The target was a DUF2693 domain-containing protein from Rikenellaceae.

Target sequence: MKRNDLQMIMRRAWTIARTTGKTFNICLVKAWSLYRLTQRMRAGVVRFAYEKADGTLRRAAGTLHEVAATIKGTGRPNDALTIRYYDVEADGWRSFKVENFVTVY

Starting binder sequence: MEFLITKEDEKKIEEVEKKYSNIPPDKVKRLRKKVPGISEKDAKYILYLYRLMKESGDGEKIDEEDFFDFIAEFVKDDPEGFKYLLKINKKQ

Structure prediction before any mutation:
């Protein structure tokens, strides 16, 4: 694991803890799941769920694989606050806040 | 309506806590050398967090010294954030 990957996991855990008030141990589990989600999306399509801004659940099929080449390099790097992905069912880019992440299927 | 915490998340936490109830004294000593001023209790919690990261990983290797270095940098750069991390643990 690269040092920058560890740093991002820790920063996402902090983001989740600050916004939700949950204990850091569970926030760290969630941040690790987000890291794995992004790694899997670089290899293909992944099904996952998050809470939308209006409080409802979204079940998404998302990828980061080859979409930068298809969309002319607008696949911005993810950060500690949001996860950006190409939604293959909506045929477009979507994002969600790390604290709204639920699970990978 | 909390979709953040799943049953799988809670089960993983419980498994790690059950399996790693004791923290090796030599690792506590090493962490406290790397992060001067940290209490033994807080050092044990940070080592628990390190173990939780390792058990959450699927084949990923997490360098222990890189983790300790990150904690030391965090304490130096944002001591109030570090105190918050420890405080929310005590609330649960």
């Amino acid at each position: 694991m690269k040092r920058n990957d560890l740093q991002m996991i820790m920063r996402r855990a902090w983001t989740i803890a600050r916004t939700t008030g949950k204990t850091f141990n569970i926030c760290l589990v969630k941040a690790w799941s987000l890291y794995r989600l992004t790694q899997r999306m670089r290899a293909g399509v992944v099904r996952f769920a998050y809470e939308k801004a209006d409080g409802t659940l979204r079940r998404a099929a998302g990828t980061l694989h080859e979409v930068a080449a298809t969309i002319k390099g607008t696949g911005r790097p993810n950060d500690a606050l949001t996860i950006r992905y190409y939604d293959v069912e909506a045929d477009g880019w979507r994002s969600f806040k790390v604290e709204n992440f639920v699970t990978v299927y | 309506m909390e979709f953040l915490i799943t049953k799988e998340d809670e089960k993983k936490i419980e498994e790690v806590e059950k399996k790693y109830s004791n923290i090796p004294p030599d690792k506590v000593k090493r962490l406290r050398k790397k992060v001067p001023g940290i209490s033994e209790k807080d050092a044990k919690y940070i080592l628990y967090l390190y173990r939780l990261m390792k058990e959450s990983g699927d084949g990923e290797k997490i360098d222990e010294e890189d983790f300790f270095d990150f904690i030391a940098e965090f304490v130096k750069d944002d001591p109030e954030g570090f105190k918050y991390l420890l405080k929310i643990n005590k609330k649960q």

All structures and binding outcomes here were computational predictions, not measurements.

The first step, L49M in binder helix 3, seemed to hurt predicted binding. L49 had rested against the target's F24, N25 and L28, whereas methionine reached only F24, and the neighbouring Y48 lost its hydrogen bond to target N25. The branched leucine probably filled this patch better.

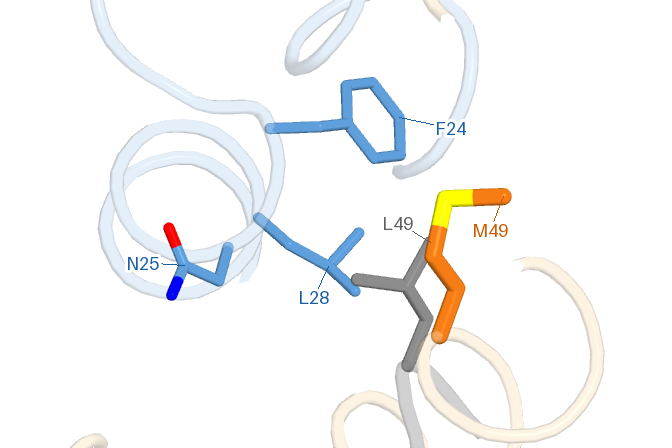
L49M beside target F24, N25 and L28, with the old side chain gray, the new one orange and target residues blue. These views use one predicted model apiece and draw its polar contacts as dashes; only those that persist from model to model count as bonds in the text.

Relative to the baseline, D69Y in helix 4 made the modelled interaction stronger, and it was kept. The tyrosine gave up the aspartate's salt bridge to target R3 without finding a stable partner, and binder E73 lost its bridge too. However, F70 gained contact with target R3 and L6, and I71 with M10, so closer nonpolar packing may have outweighed the lost charge pairs.

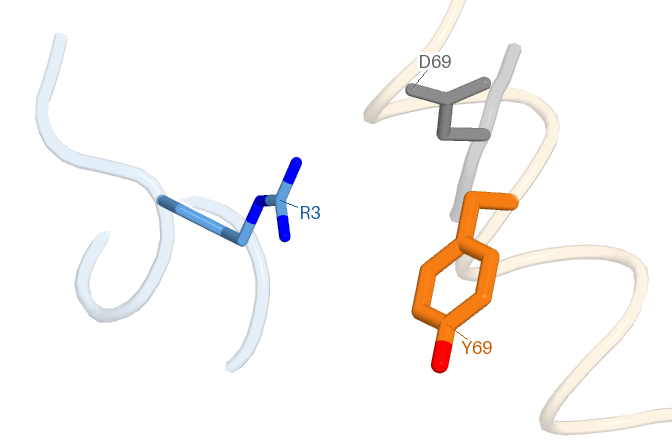
D69Y with target R3.

With I13M in helix 1 and I88W in helix 5, the predicted interface became much weaker. Position 13 still met target N25, I26 and V29, and position 88 still met T23. The losses came elsewhere, including binder L49 against target L28 and I71 against M10. The new side chains may have disturbed the fit, but neither could be blamed individually.

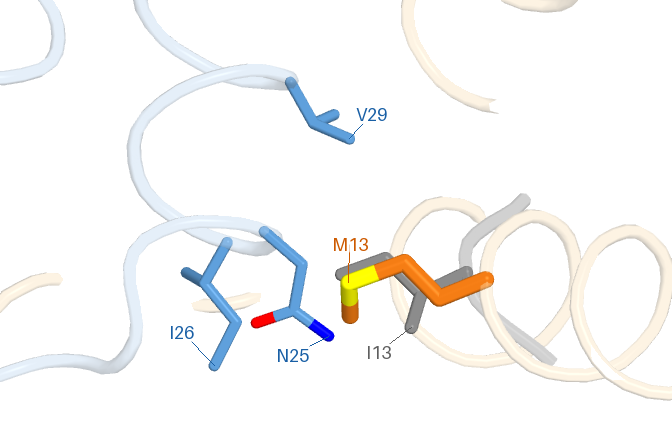
I13M with target N25, I26 and V29.

G81N in helix 5 was predicted to be affinity-neutral and was not kept. Like the glycine, the asparagine only grazed target W14, suggesting that it added little at this edge.

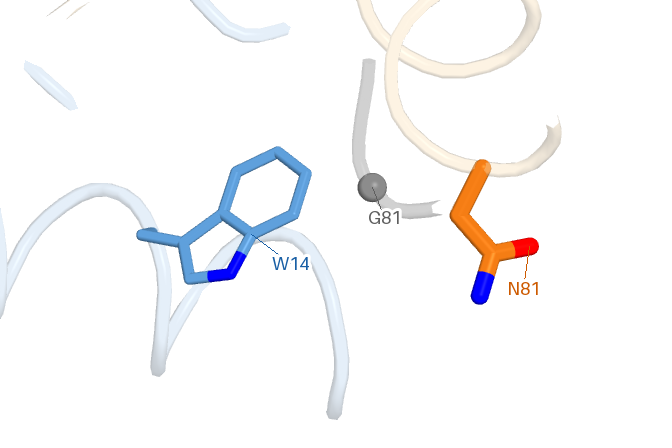
G81N with target W14.

Together, M53L in helix 3 and Y84F in helix 5 seemed to do nothing to predicted binding. Leucine kept the methionine's contact with target W32 but lost I9, L28 and a backbone hydrogen bond to W32, while position 84 lost only glancing contacts. New hydrogen bonds from binder S56 to target W32 and from E60 to Y35 may have compensated. The baseline stayed as it was.

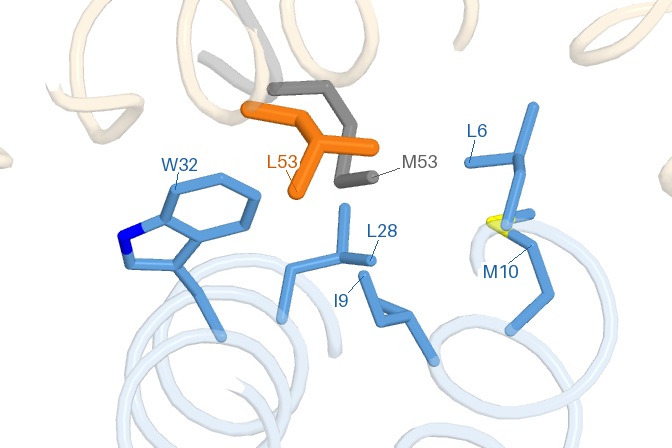
M53L with target L6, I9, M10, L28 and W32.

G57F in helix 3 left the modelled interaction neither stronger nor weaker, and was set aside. Glycine had merely brushed target W32, and the new ring lay against M1, I9 and W32. That added packing was perhaps offset by the loss of binder D9's salt bridge to target K30 and M53's backbone hydrogen bond to W32.

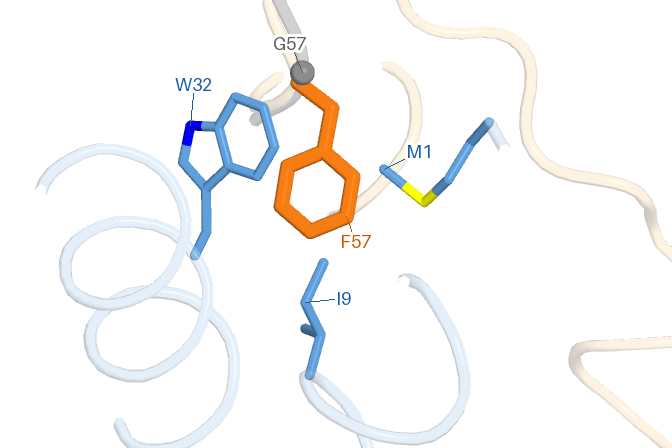
G57F with target M1, I9 and W32.

Under the loop replacements L4R and E60L, the predicted interface became far weaker, and the binder could no longer be placed reliably. L4 had made a backbone hydrogen bond to target K30, and E60 had leaned on M1 and W32. An arginine near K30 might have been repelled, but the two replacements were never separated.

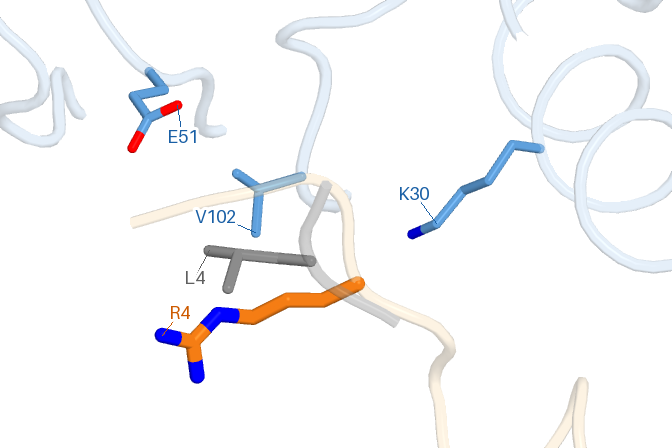
L4R with target K30, E51 and V102.

E73Y in helix 4 was predicted to reduce affinity sharply. Neither side chain held a lasting contact with the target, although binder I71 lost target M10 and M53 lost its backbone bond to W32. Removing an acid near a basic target helix could have mattered, but the contacts did not explain so large a drop.

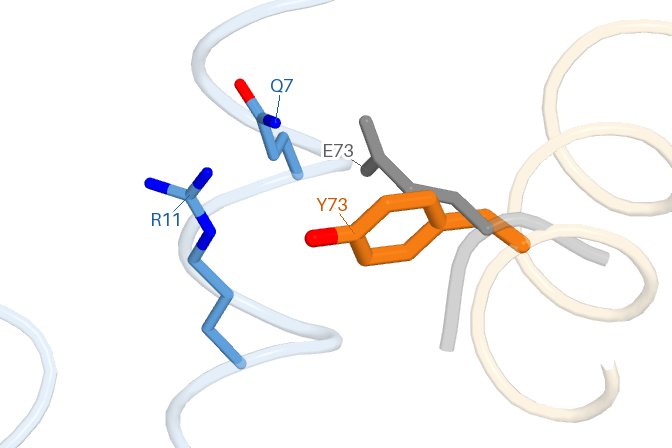
E73Y with target Q7 and R11.

The pair D78E, in the loop after helix 4, and I88F seemed to hurt predicted binding. D78 had formed a salt bridge with target R18, whereas the longer glutamate only skimmed W14. Phenylalanine met target T23 just as isoleucine had. The lost bridge was a plausible cause, though this was also the second unfavorable pair with an aromatic residue at 88.

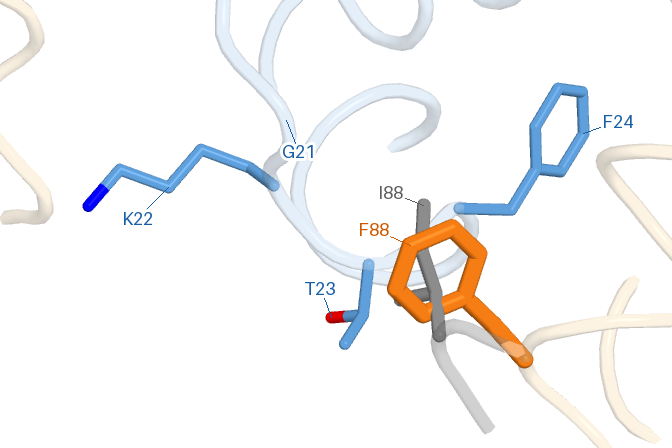
I88F with target G21, K22, T23 and F24.

F67S in helix 4 made the modelled interaction far weaker, leaving no dependable binding arrangement. The phenylalanine had covered target M10. A small polar serine presumably could not replace that hydrophobic surface, and may also have loosened the binder's own core.

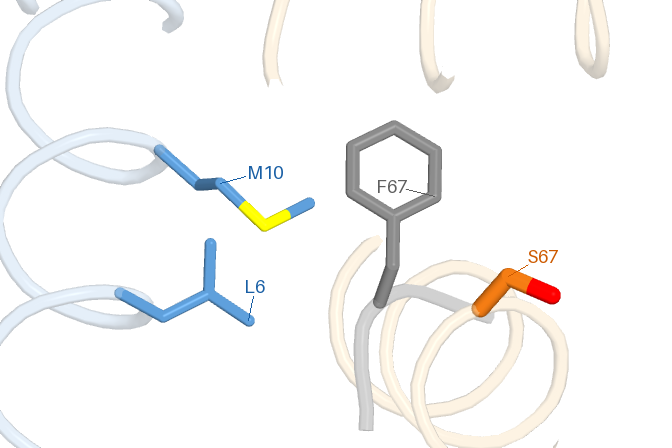
F67S, laid onto the earlier design's pose, with target L6 and M10.

With F70V and E73D, both in helix 4, the predicted interface was about as strong as before, and neither was kept. Valine retained target L6, Q7 and M10 but no longer reached R3, while aspartate preserved the negative charge and came lightly against Q7. In this pairing, position 70 evidently did not need a ring.

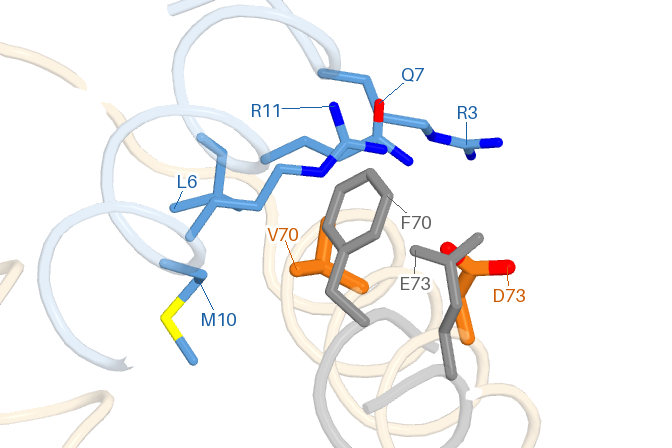
F70V and E73D with target R3, L6, Q7, M10 and R11.

F74L, further along helix 4, was another affinity-neutral prediction and was not adopted. Phenylalanine had spanned target M10, R11 and W14, and leucine kept only W14. Hydrophobic cover of the tryptophan may have been the main job of this position.

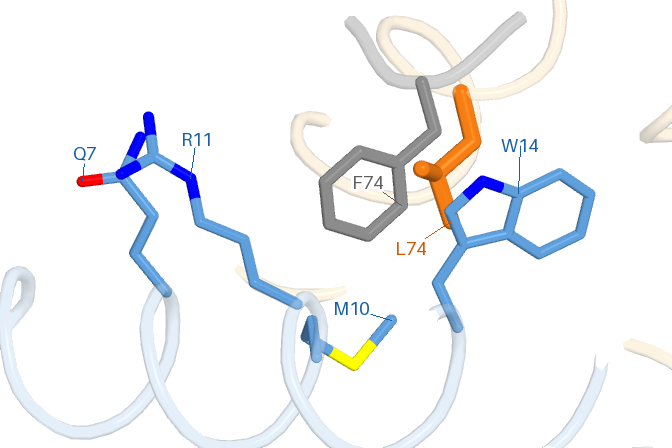
F74L with target Q7, M10, R11 and W14.

Y45V in helix 3 seemed to hurt binding in the model. The tyrosine had hydrogen-bonded to the backbone of target N25, which the short, nonpolar valine could not do. The binder shifted, losing L4's backbone bond to target K30 and D9's contacts with V29 and K30. The tyrosine had probably helped set the binder's position.

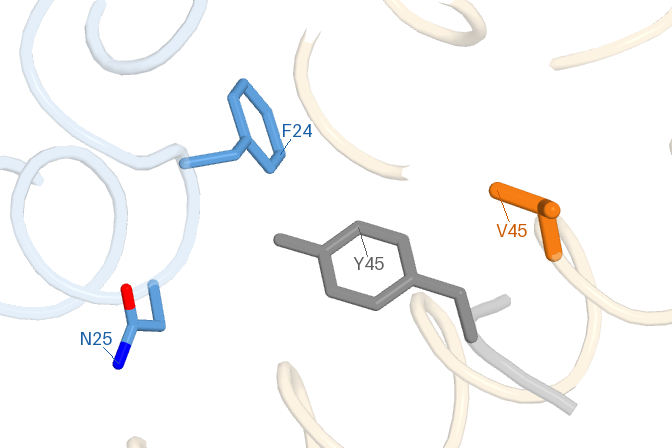
Y45V with target F24 and N25.

Compared with the baseline, F70Y and E73K together weakened the predicted interaction. Tyrosine kept target L6 and Q7 but lost R3 and M10, lysine found no partner, and binder I71 also came away from M10. A hydroxyl in a nonpolar patch could have been responsible, as could a positive charge near target R3 and R11. The latter fitted the other steps at 73, where only the acidic replacement had been tolerated.

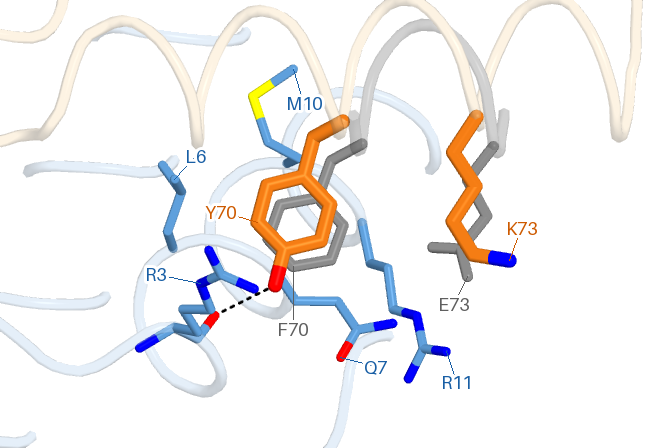
F70Y and E73K with target R3, L6, Q7, M10 and R11.

Under S56L in helix 3, the predicted interface became stronger, and this variant became the baseline. Leucine kept the serine's contact with target W32 and its backbone hydrogen bond to R36, and added L28 and V29. It probably filled a hydrophobic patch that serine had left open. Binder L4 also moved into backbone pairing with target V102, while the L4 and D9 links to K30 were lost.

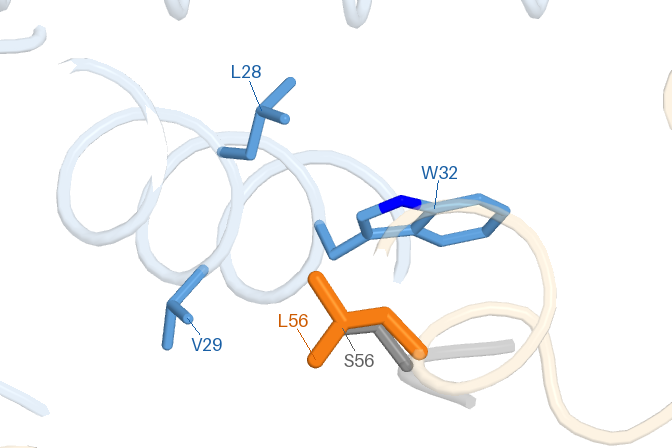
S56L with target L28, V29 and W32.

The combination of E17N in helix 1 and G81A was predicted to enhance affinity, and both were carried forward. The old residues had only fleeting contact with target N25 and W14, respectively, and the new ones had no persistent contact. Elsewhere, binder F3 gained target S33 and D9 formed a salt bridge with R36, although K12 came near that same positive charge and L56 lost L28. Alanine may have steadied helix 5, but the benefit appeared indirect and could not be assigned to either replacement.

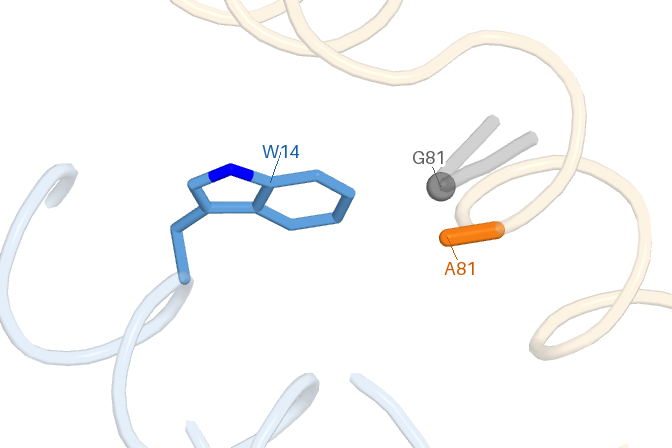
G81A with target W14.

M53V with G57F seemed to hurt predicted binding badly, and the baseline stood. Methionine had reached target M10, L28 and W32, but valine met only L28. F57 again lay against target M1, I9 and W32, while binder D9 lost its bridge to R36. Since G57F alone had been neutral on an earlier baseline, suspicion fell on the short, β-branched valine, though it was never tried alone.

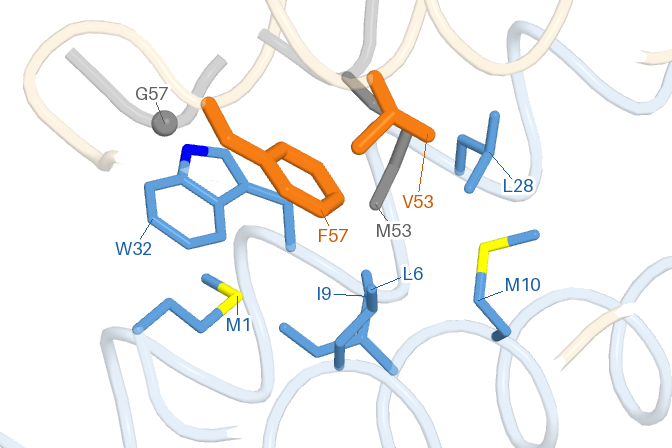
M53V and G57F with target M1, L6, I9, M10, L28 and W32.

The best design carried E17N, S56L, D69Y and G81A. It was predicted to bind far better than the start, through a confidently modelled interface in which Y69 now lay against target R3.

Final binder sequence: MEFLITKEDEKKIEEVNKKYSNIPPDKVKRLRKKVPGISEKDAKYILYLYRLMKELGDGEKIDEEDFFYFIAEFVKDDPEAFKYLLKINKKQ

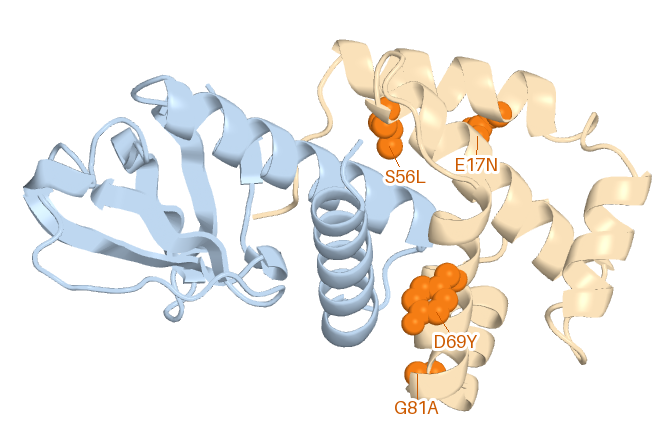
The final complex, with the target pale blue, the binder pale orange and side chains that differ from the start as orange spheres.

Overall, the predictions favored hydrophobic cover of the target's helices. Binder helix 3 did best with leucine at 49 against target F24 and L28, methionine or perhaps leucine at 53, and leucine at 56 against V29 and W32. Helix 4 needed the large F67 over target M10, but tolerated smaller nonpolar residues at 70 and 74. Around this core, the preferred design had Y45 and Y48 hydrogen-bonding to target N25, and D9, D66 and D78 pairing with R36, R3 and R18. Position 73 appeared to prefer an acid, whereas 69 did better as tyrosine. The predictions argued against small side chains at 45 and 67 and, less certainly because they came in pairs, against valine at 53, aromatics at 88 and new positive charges near the target's basic residues.